# Substitutions in a minibinder against a bacterial SnoaL-like protein

## The starting interface

The starting design is a 94-residue helical minibinder that lays its fourth helix across a bacterial SnoaL-like domain-containing protein. Structures and outcomes alike are computed: each verdict comes from a prediction of the interface, with no laboratory measurement behind it.

Target sequence: MPRLLTAVRVTALLVTSSAFAQTAAPPAPTAKSAPTPPAPPSPMKLAAERTQAALKQVPPGRPTDVKSVEDVVTALYDVISGPAGKARDWQRFRSLFYPGAQMASVQRPRPDGRPGVAPVTPEDYVTWGEEYFKAHGFFERETHRQVSGYGDLVNVLSAYEIRTSPEAAPLLRGVNNIQLSFDGQRWWVLHISWTDEKAAGAPVPTAFTRK

Starting binder sequence: SREAIEEEIEETIESLAKMAKLSPARKAELEELVEDGDLDGIDDFFEDVSDRLQAGESLSDDPNVTEASNLFVLKFILILVALLRQLIKKLKKA

Folding the sequences together gives this model.
């Protein structure tokens, strides 16, 4: 179906008159016999073109990381976990996220009305994680998962614990909300948001700390 | 050992000072709270740091610190505060 010309509809000065003059002095524009300027590209076409270009810059996903929702979630936790000083595979990390993916901590607004949620990018995570992981052991481990979805859109509510080593006591518990999509060939992370027991002001449900 | 715990405390303070962009005076204040084993004082200290980060206030003059980065880093600060508290408790028992 052709796109409706919402932007040019009023130029349907649709009547055929009339003067087709081309003059050196500036003529008033007319819509009659003069060629109509091409419509600007639609916002959705521009978004599709940006996305296609950005996909060329994403590192290739490992087949074993991206074939299933379970594989992507496992890879997310695995790629950031390790002892202090272990370099993380940031190309593997980047490969999990669709272009334009965002990450956000969820907290309540301040009493002064400032927002408690401010999206960041996977590159922001790389910048902070690289410095943090040099100095500290970090093991983020899933303790519970709830999966819901329809068609190629899936959401995973993934409870986590963070420790300095696999044997250490947990330092923090929380929940990741992970939105994923399938593109016909692989799964992608579209968005991750998370919160923790301190931000929520309540312990995670007991059912979320089992398994 | 007691020496290993003390070294890990020092490393944790250094990391917190870097992440929270603590001024030298604020870092010295934290070091004093830790030396006193004042867990409640440490909690109050980092509640103030958290409030300033959530309000988008700069904790340093570094022009590269952004409001979004401040909120993101709060998760890592909370982890290190929890670690610092655990280490102080271990030191008191040692």
């Amino acid at each position: 179906m052709p796109r409706l010309l919402t932007a040019v509809r009023v130029t349907a000065l649709l009547v055929t008159s009339s003067a087709f003059a081309q003059t050196a002095a500036p003529p008033a524009p007319t819509a009659k016999s003069a060629p109509t300027p091409p419509a600007p590209p639609s916002p959705m076409k521009l978004a599709a073109e940006r996305t296609q270009a950005a996909l060329k810059q994403v590192p290739p996903g490992r087949p074993t990381d991206v074939k299933s929702v379970e594989d992507v979630v496992t890879a997310l936790y695995d790629v950031i976990s390790g002892p202090a000083g272990k370099a993380r595979d940031w190309q593997r990390f980047r490969s999990l996220f669709y272009p334009g993916a965002q990450m956000a901590s969820v907290q309540r607004p301040r009493p002064d009305g400032r927002p408690g949620v401010a999206p960041v990018t996977p590159e922001d995570y790389v910048t902070w994680g690289e410095e943090y992981f040099k100095a500290h052991g970090f093991f983020e481990r899933e303790t519970h998962r709830q999966v819901s979805g329809y068609g190629d859109l899936v959401n995973v509510l993934s409870a986590y614990e963070i420790r300095t080593s696999p044997e250490a006591a947990p330092l923090l518990r929380g929940v990741n909300n992970i939105q994923l999509s399938f593109d016909g060939q692989r799964w992608w992370v579209l968005h991750i948001s998370w919160t923790d027991e301190k931000a929520a002001g309540a312990p995670v449900p007991t059912a979320f700390t089992r398994k | 050992s007691r020496e290993a715990i003390e070294e890990e405390i020092e490393e944790t303070i250094e990391s917190l000072a870097k992440m929270a962009k603590l001024s030298p005076a604020r870092k010295a204040e934290l070091e004093e709270l830790v030396e006193d084993g004042d867990l409640d004082g440490i909690d109050d200290f980092f509640e103030d740091v958290s409030d300033r980060l959530q309000a988008g206030e700069s904790l340093s003059d570094d022009p590269n610190v952004t409001e979004a980065s401040n909120l993101f880093v709060l998760k890592f600060i909370l982890i290190l505060v929890a670690l610092l508290r655990q280490l102080i408790k271990k030191l008191k028992k040692a």

On binder helix 4, Phe72 sits among target Val120, Tyr125, Trp128 and Trp194, Phe76 meets target Tyr132 and Phe138, and Ile79 rests against target Ile162, Leu171 and Leu172. Helix 1 reaches target Tyr132 and His136, while helix 3 meets the target loop carrying Arg110 and Arg114. Every substitution is in the binder, and each trial is made from, and compared with, the running best.

## Helices 1 and 3 and the end of helix 4

Trial 1 makes E11V in helix 1, replacing a glutamate that has no consistent contact with the target. The modelled interface improves, and this variant becomes the running best. Val11 only grazes target Ala135 and His136, so the gain may owe more to removing a charge near them than to new packing.

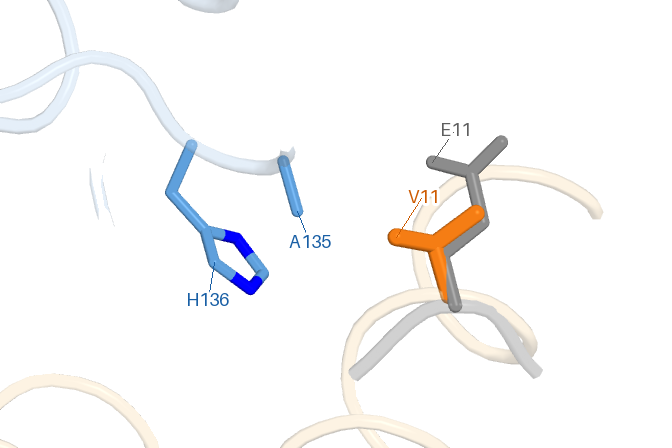
E11V beside target Ala135 and His136, with the old side chain in gray, the new one in orange and target residues in blue. In every panel, a dashed line is a polar contact in that particular model; a bond that most other predictions lack is treated as absent in the text.

In trial 2, L53G removes a helix 3 side chain that brushes target Arg110. The modelled interface is essentially unchanged, and the running best stands. Gly53 makes slight contact with target Arg114, and binder Ala55 loses its backbone hydrogen bond to that arginine. Neither the leucine nor that bond appears essential.

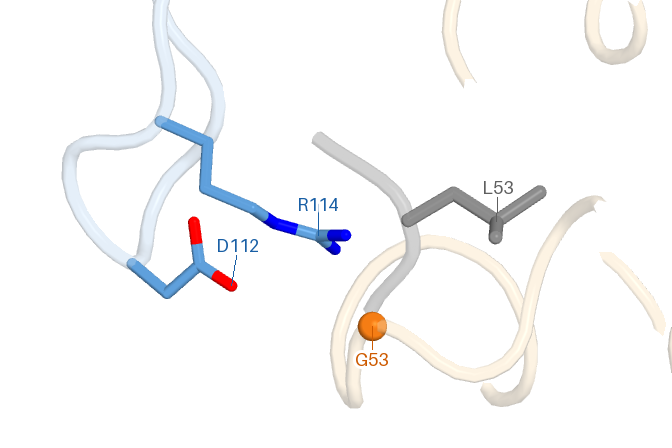
L53G with target Asp112 and Arg114.

Trial 3 tests A55V, at the helix 3 alanine whose backbone bonds to target Arg114. The modelled interface holds level, so alanine stays. Val55 lightly touches target Arg110, Asp112 and Arg114, suggesting that this polar loop offers little to bury an added hydrophobic group.

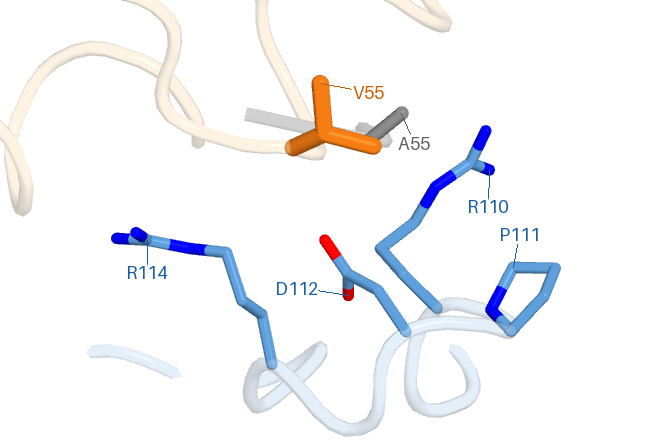
A55V with target Arg110, Pro111, Asp112 and Arg114.

Trial 4 combines S15H in helix 1 with E47G in helix 3. Binder Ser15 lies against target His136 and hydrogen-bonds to it, while Glu47 just reaches target Lys198. The modelled interface deteriorates sharply, and both substitutions are dropped. The binder can no longer be placed reliably. Histidine may crowd a site that fits serine, or glycine may loosen helix 3, but the trial cannot separate these effects.

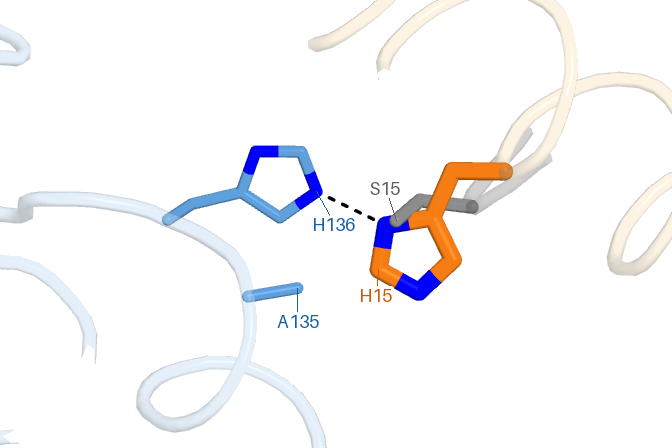
S15H with target Ala135 and His136.

Trial 5 introduces Q86W near the end of helix 4, where glutamine hydrogen-bonds to the backbone of target Pro170 and leans on target Leu171. The modelled interface deteriorates, and glutamine is retained. Trp86 finds no lasting partner, and binder Ile79 also loses target Leu171. An exposed loop backbone probably suits a slender polar side chain better than a bulky ring.

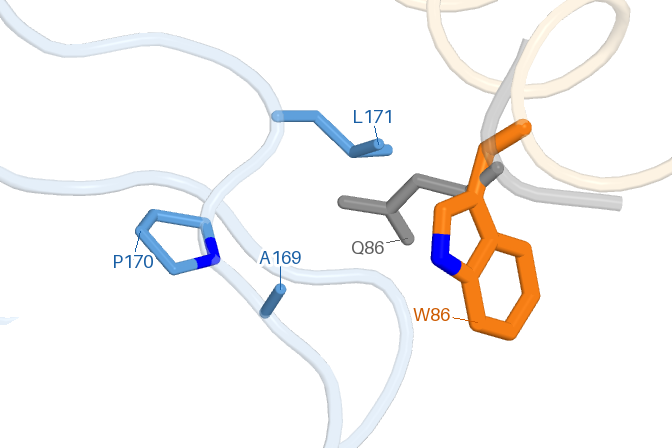
Q86W with target Ala169, Pro170 and Leu171.

Trial 6 pairs V11N with A55L. Binder Val11 skims target Ala135 and His136, and Ala55 has its backbone bond to target Arg114. With this pair the modelled interface deteriorates, leaving the running best in place. Asn11 keeps only a faint contact with target His136, Leu55 brushes target Pro111, Asp112 and Arg114, and binder Ile79 loses target Leu171. Since valine is tolerated at position 55, renewed polarity at position 11 is a plausible cause, though the larger leucine may contribute.

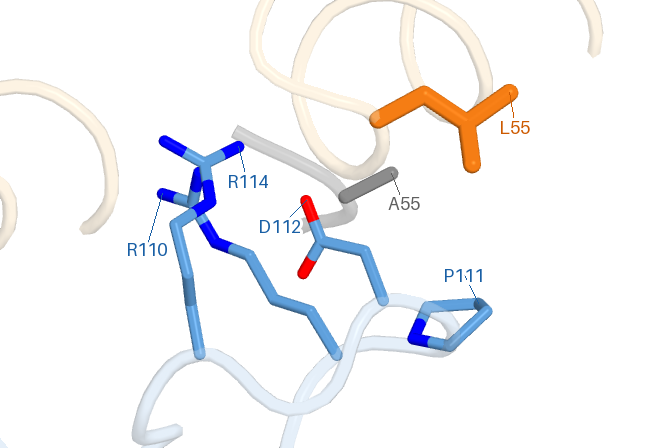
A55L with target Arg110, Pro111, Asp112 and Arg114.

Trial 7 changes neighbors in helix 3 through Q54M and A55N. Binder Gln54 lies against target Arg110 and bonds to it through the backbone, as Ala55 bonds to target Arg114. There is no appreciable change in the modelled interface, and neither substitution is kept. Met54 and Asn55 reproduce these contacts, probably because backbone hydrogen bonds depend little on the side chain.

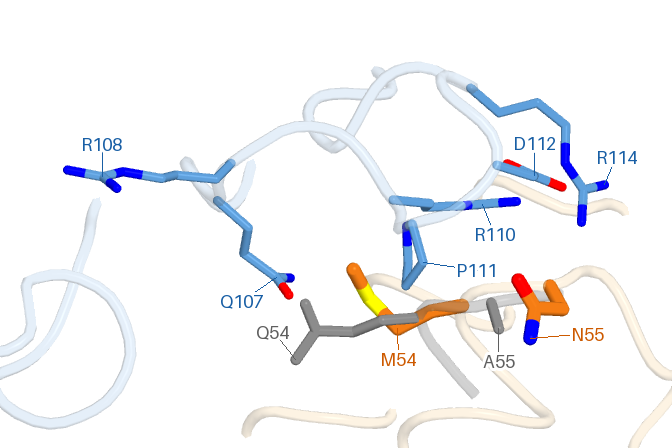
Q54M and A55N with target Gln107, Arg108, Arg110 and Arg114.

## The hydrophobic face of helix 4

Trial 8 makes L80V and A82Y. Binder Leu80 contacts target Tyr132 and His136, and Ala82 sits against target Leu171. The modelled interface deteriorates severely, and the variant is set aside. The prediction gives no dependable arrangement of the two chains. Valine has less reach and favors helices less than leucine, while tyrosine may be too large for the alanine's place; either could be responsible.

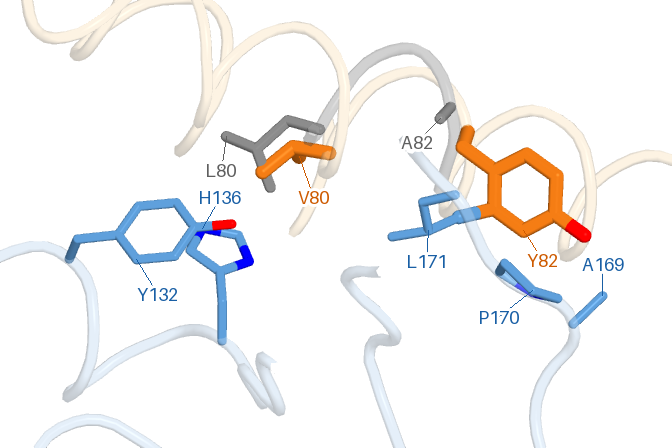
L80V and A82Y with target Tyr132, His136, Ala169, Pro170 and Leu171.

In trial 9, F72L accompanies L83P. Binder Phe72 is surrounded by target Val120, Asp124, Tyr125, Trp128 and Trp194, while Leu83 meets target Thr164 and Leu171. A large deterioration of the modelled interface follows, so both original residues stay. The binder's placement becomes uncertain. Proline lacks the amide hydrogen that a helix uses and probably distorts helix 4, which leaves the separate cost of losing the aromatic ring unknown.

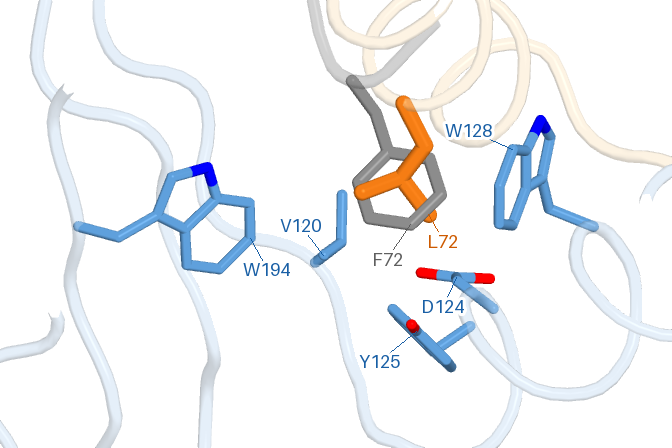
F72L with target Val120, Asp124, Tyr125, Trp128 and Trp194.

Trial 10 combines A55R with L71Y. In the running best, Ala55 bonds through its backbone to target Arg114, and Leu71, early in helix 4, touches target Arg110. The modelled interface stays about level, and the pair is not carried forward. Arg55 preserves the backbone bond, and Tyr71 rests on target Ala118. Binder Phe76, Leu78 and Ile79 pick up target Gly129, Leu172 and Tyr132, respectively, while Ile79 loses target Leu171. The packing seems to be redistributed without net benefit.

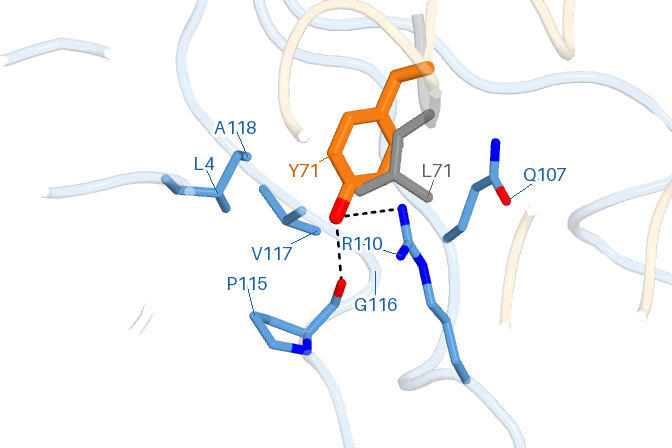
L71Y with target residues including Gln107, Arg110, Gly116 and Ala118.

Trial 11 tests F76R and Q86F. Binder Phe76 lies against target Trp128 and Tyr132, and Gln86 engages target Leu171 and the Pro170 backbone. The modelled interface deteriorates greatly, and the running best stands. No reliable bound position emerges. Arginine would bring a charge into an aromatic patch, and phenylalanine cannot supply the glutamine's hydrogen bond, so both may do harm.

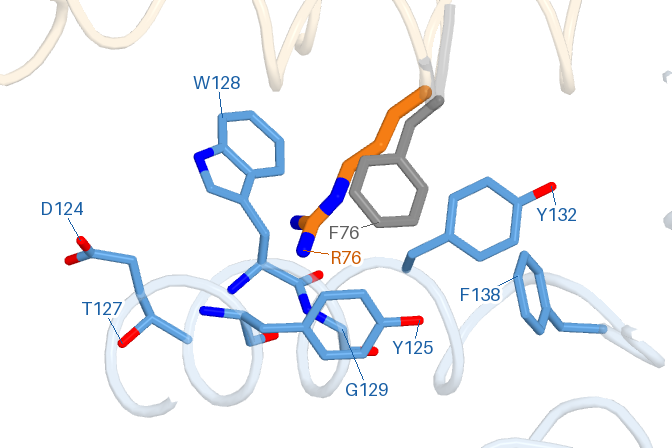
F76R, with the variant laid onto the earlier design's pose, among target residues including Trp128, Tyr132 and Phe138.

## The middle of helix 4 and its surroundings

Trial 12 makes E67D and I79L. Binder Glu67, in the loop before helix 4, lies against target Arg110 and forms a salt bridge with it; Ile79 contacts target Ile162, Leu171 and Leu172. The modelled interface improves, and both substitutions enter the running best. Asp67 has no persistent target contact, whereas Leu79 keeps the isoleucine's partners and adds target Tyr132 and Phe138. Binder Met19 gains target Glu131 and binder Phe76 gains target Gly129, while the salt bridge from binder Lys75 to target Glu140 disappears. Broader packing may outweigh the lost salt bridges, but neither substitution is tested alone.

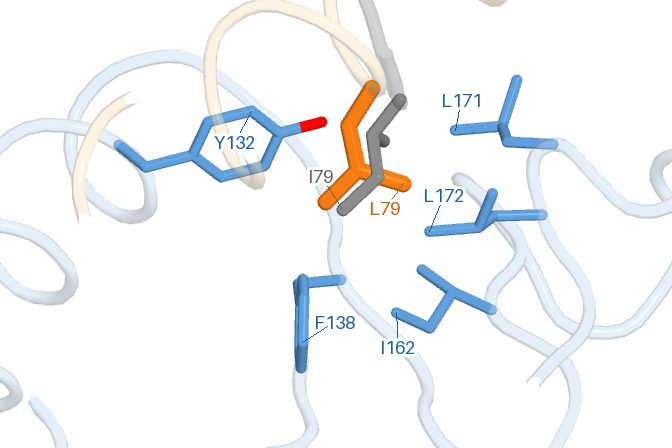
I79L with target Tyr132, Phe138, Ile162, Leu171 and Leu172.

Trial 13 pairs L78R with L79I. Binder Leu78 rests against target Lys198, and Leu79 spans the aromatic and aliphatic residues just described. The modelled interface improves, making this the running best. Arg78 still contacts target Lys198 and adds a salt bridge to target Asp196, while Ile79 returns to target Ile162, Leu171 and Leu172. Among other shifts, binder Lys75 gains target Tyr160 and Leu172, and Phe76 trades target Tyr125 for Phe138. The new charge pair is a likely contributor, although the return to isoleucine may also matter.

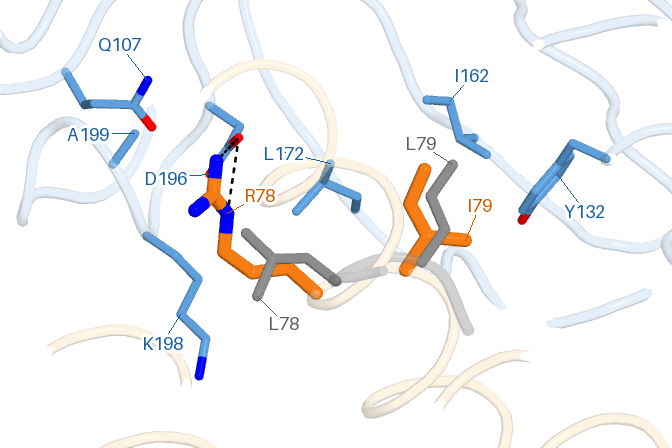
L78R and L79I with target residues including Ile162, Leu172, Asp196 and Lys198.

Trial 14 introduces V73I and A82N in helix 4, where Val73 touches target Trp128 and Ala82 touches target Leu171. Here the modelled interface deteriorates, and neither is adopted. Both new residues keep those partners, and Asn82 adds a hydrogen bond to the backbone of target Leu171. Binder Glu47 and Lys75 gain salt bridges to target Lys198 and Glu140, respectively, and Arg78 bonds to target Gln107. These added contacts do not explain the decline.

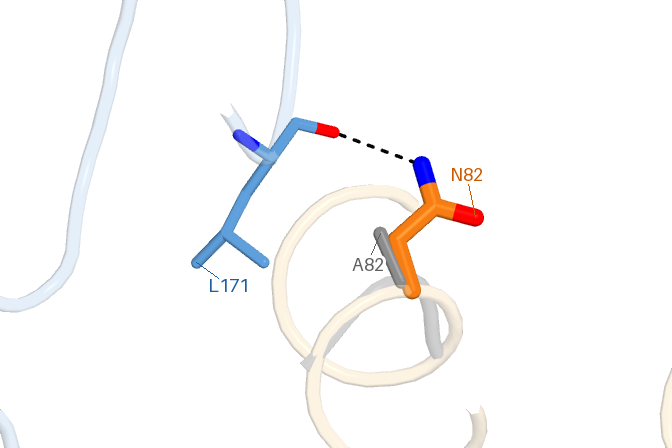
A82N with target Leu171.

Trial 15 combines I79V with A82N. Both original residues contact target Leu171, and Ile79 also meets target Ile162 and Leu172. The modelled interface deteriorates steeply, so the running best is unchanged. Val79 keeps the same partners, while Asn82 bonds to the backbone of target Leu171 but loses the packing against it. The salt bridges gained in trial 14 reappear, and binder Phe76 gains target Tyr125. Because both trials share A82N, the larger loss here suggests that valine underfills the site at position 79, though the variants also differ at position 73.

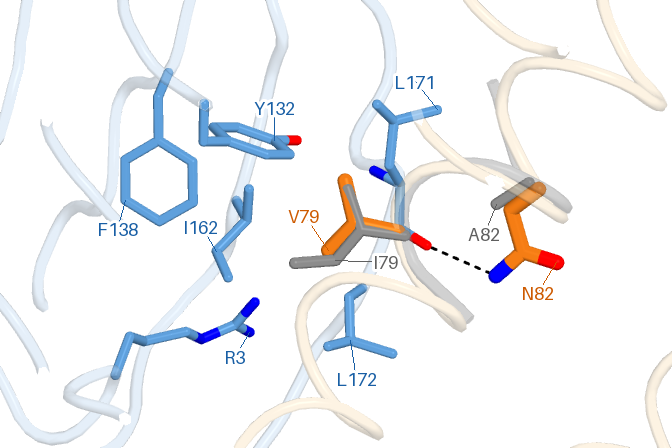
I79V and A82N with target residues including Ile162, Leu171 and Leu172.

In trial 16, K18R in helix 1 accompanies R78S. Binder Lys18 forms a salt bridge with target Glu131, while Arg78 pairs with target Asp196 and lies along target Lys198. The modelled interface deteriorates, and the pair is discarded. Arg18 keeps its salt bridge and adds packing against target Glu131, but Ser78 makes no stable contact. Amid a few gains elsewhere, binder Phe72 loses target Trp128, and Lys75 loses target Tyr160 and Leu172. Removing Arg78 seems the likelier cause.

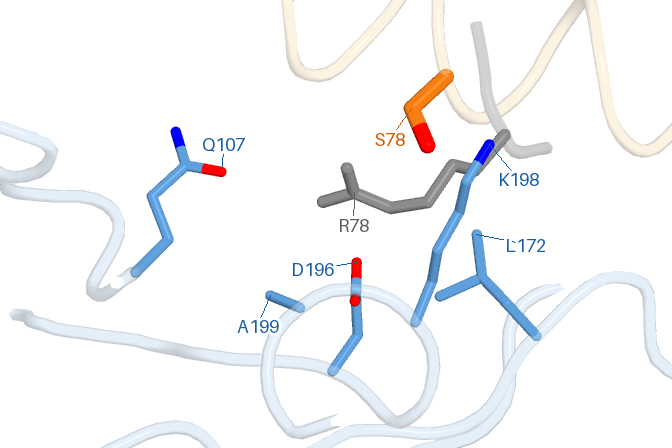
R78S with target Gln107, Leu172, Asp196, Lys198 and Ala199.

Trial 17 makes R78M alone, replacing the arginine that engages target Asp196 and Lys198. The modelled interface deteriorates sharply, and arginine stays. Met78 only grazes target Lys198, and binder Lys75, Phe76 and Ile79 lose target Tyr160, Phe138 and Leu171, respectively. Length without charge appears insufficient here, consistent with the leucine and serine variants. The contacts do not show why this variant fares worse than the one carrying serine.

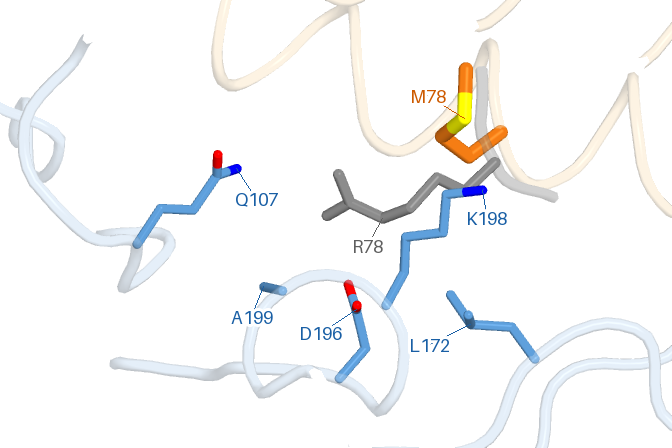
R78M with target Gln107, Leu172, Asp196, Lys198 and Ala199.

## The interface as a whole

The best design overall comes from trial 13 and carries E11V, E67D and L78R, with position 79 back at isoleucine. Its modelled interface is greatly improved over the start and is predicted with confidence.

Final binder sequence: SREAIEEEIEVTIESLAKMAKLSPARKAELEELVEDGDLDGIDDFFEDVSDRLQAGESLSDDPNVTDASNLFVLKFIRILVALLRQLIKKLKKA

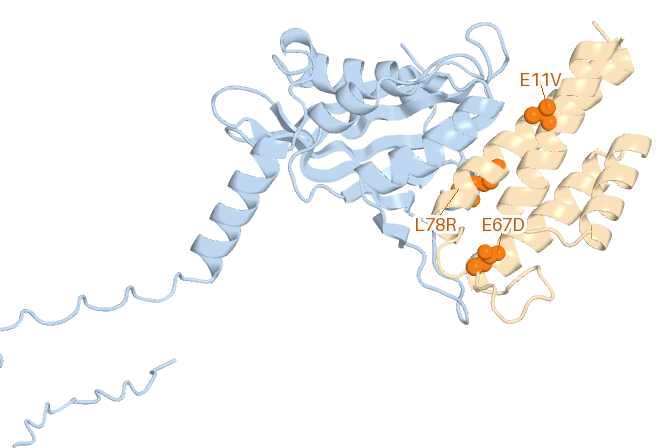
The whole final complex, with the target in pale blue, the binder in pale orange and the side chains that differ from the start as orange spheres.

Against this target, the predictions favor an unbroken helix with a closely fitted hydrophobic face. Aromatic side chains at binder positions 72 and 76 cover the patch around target Trp128 and Tyr132. Isoleucine or leucine at 79, leucines at 80 and 83, and a small alanine at 82 continue that face toward target His136 and Leu171. Most of these preferences rest on paired substitutions, so their individual weights are uncertain.

Around that face, the predictions favor arginine at binder position 78 to pair with target Asp196, glutamine over a large aromatic at 86, and valine over glutamate at 11. A small hydrogen-bonding residue at 15 probably suits target His136. Binder positions 53 to 55 accept several side chains without gain, and the separate value of Asp67 is unresolved.

The changes to avoid are those that accompany poorer modelled interfaces: proline within helix 4, a charge at 76, a shorter side chain at 79 or 80, a larger one at 15 or 82, and loss of the positive charge at 78. Extra hydrogen bonds and salt bridges do not by themselves ensure a better predicted fit.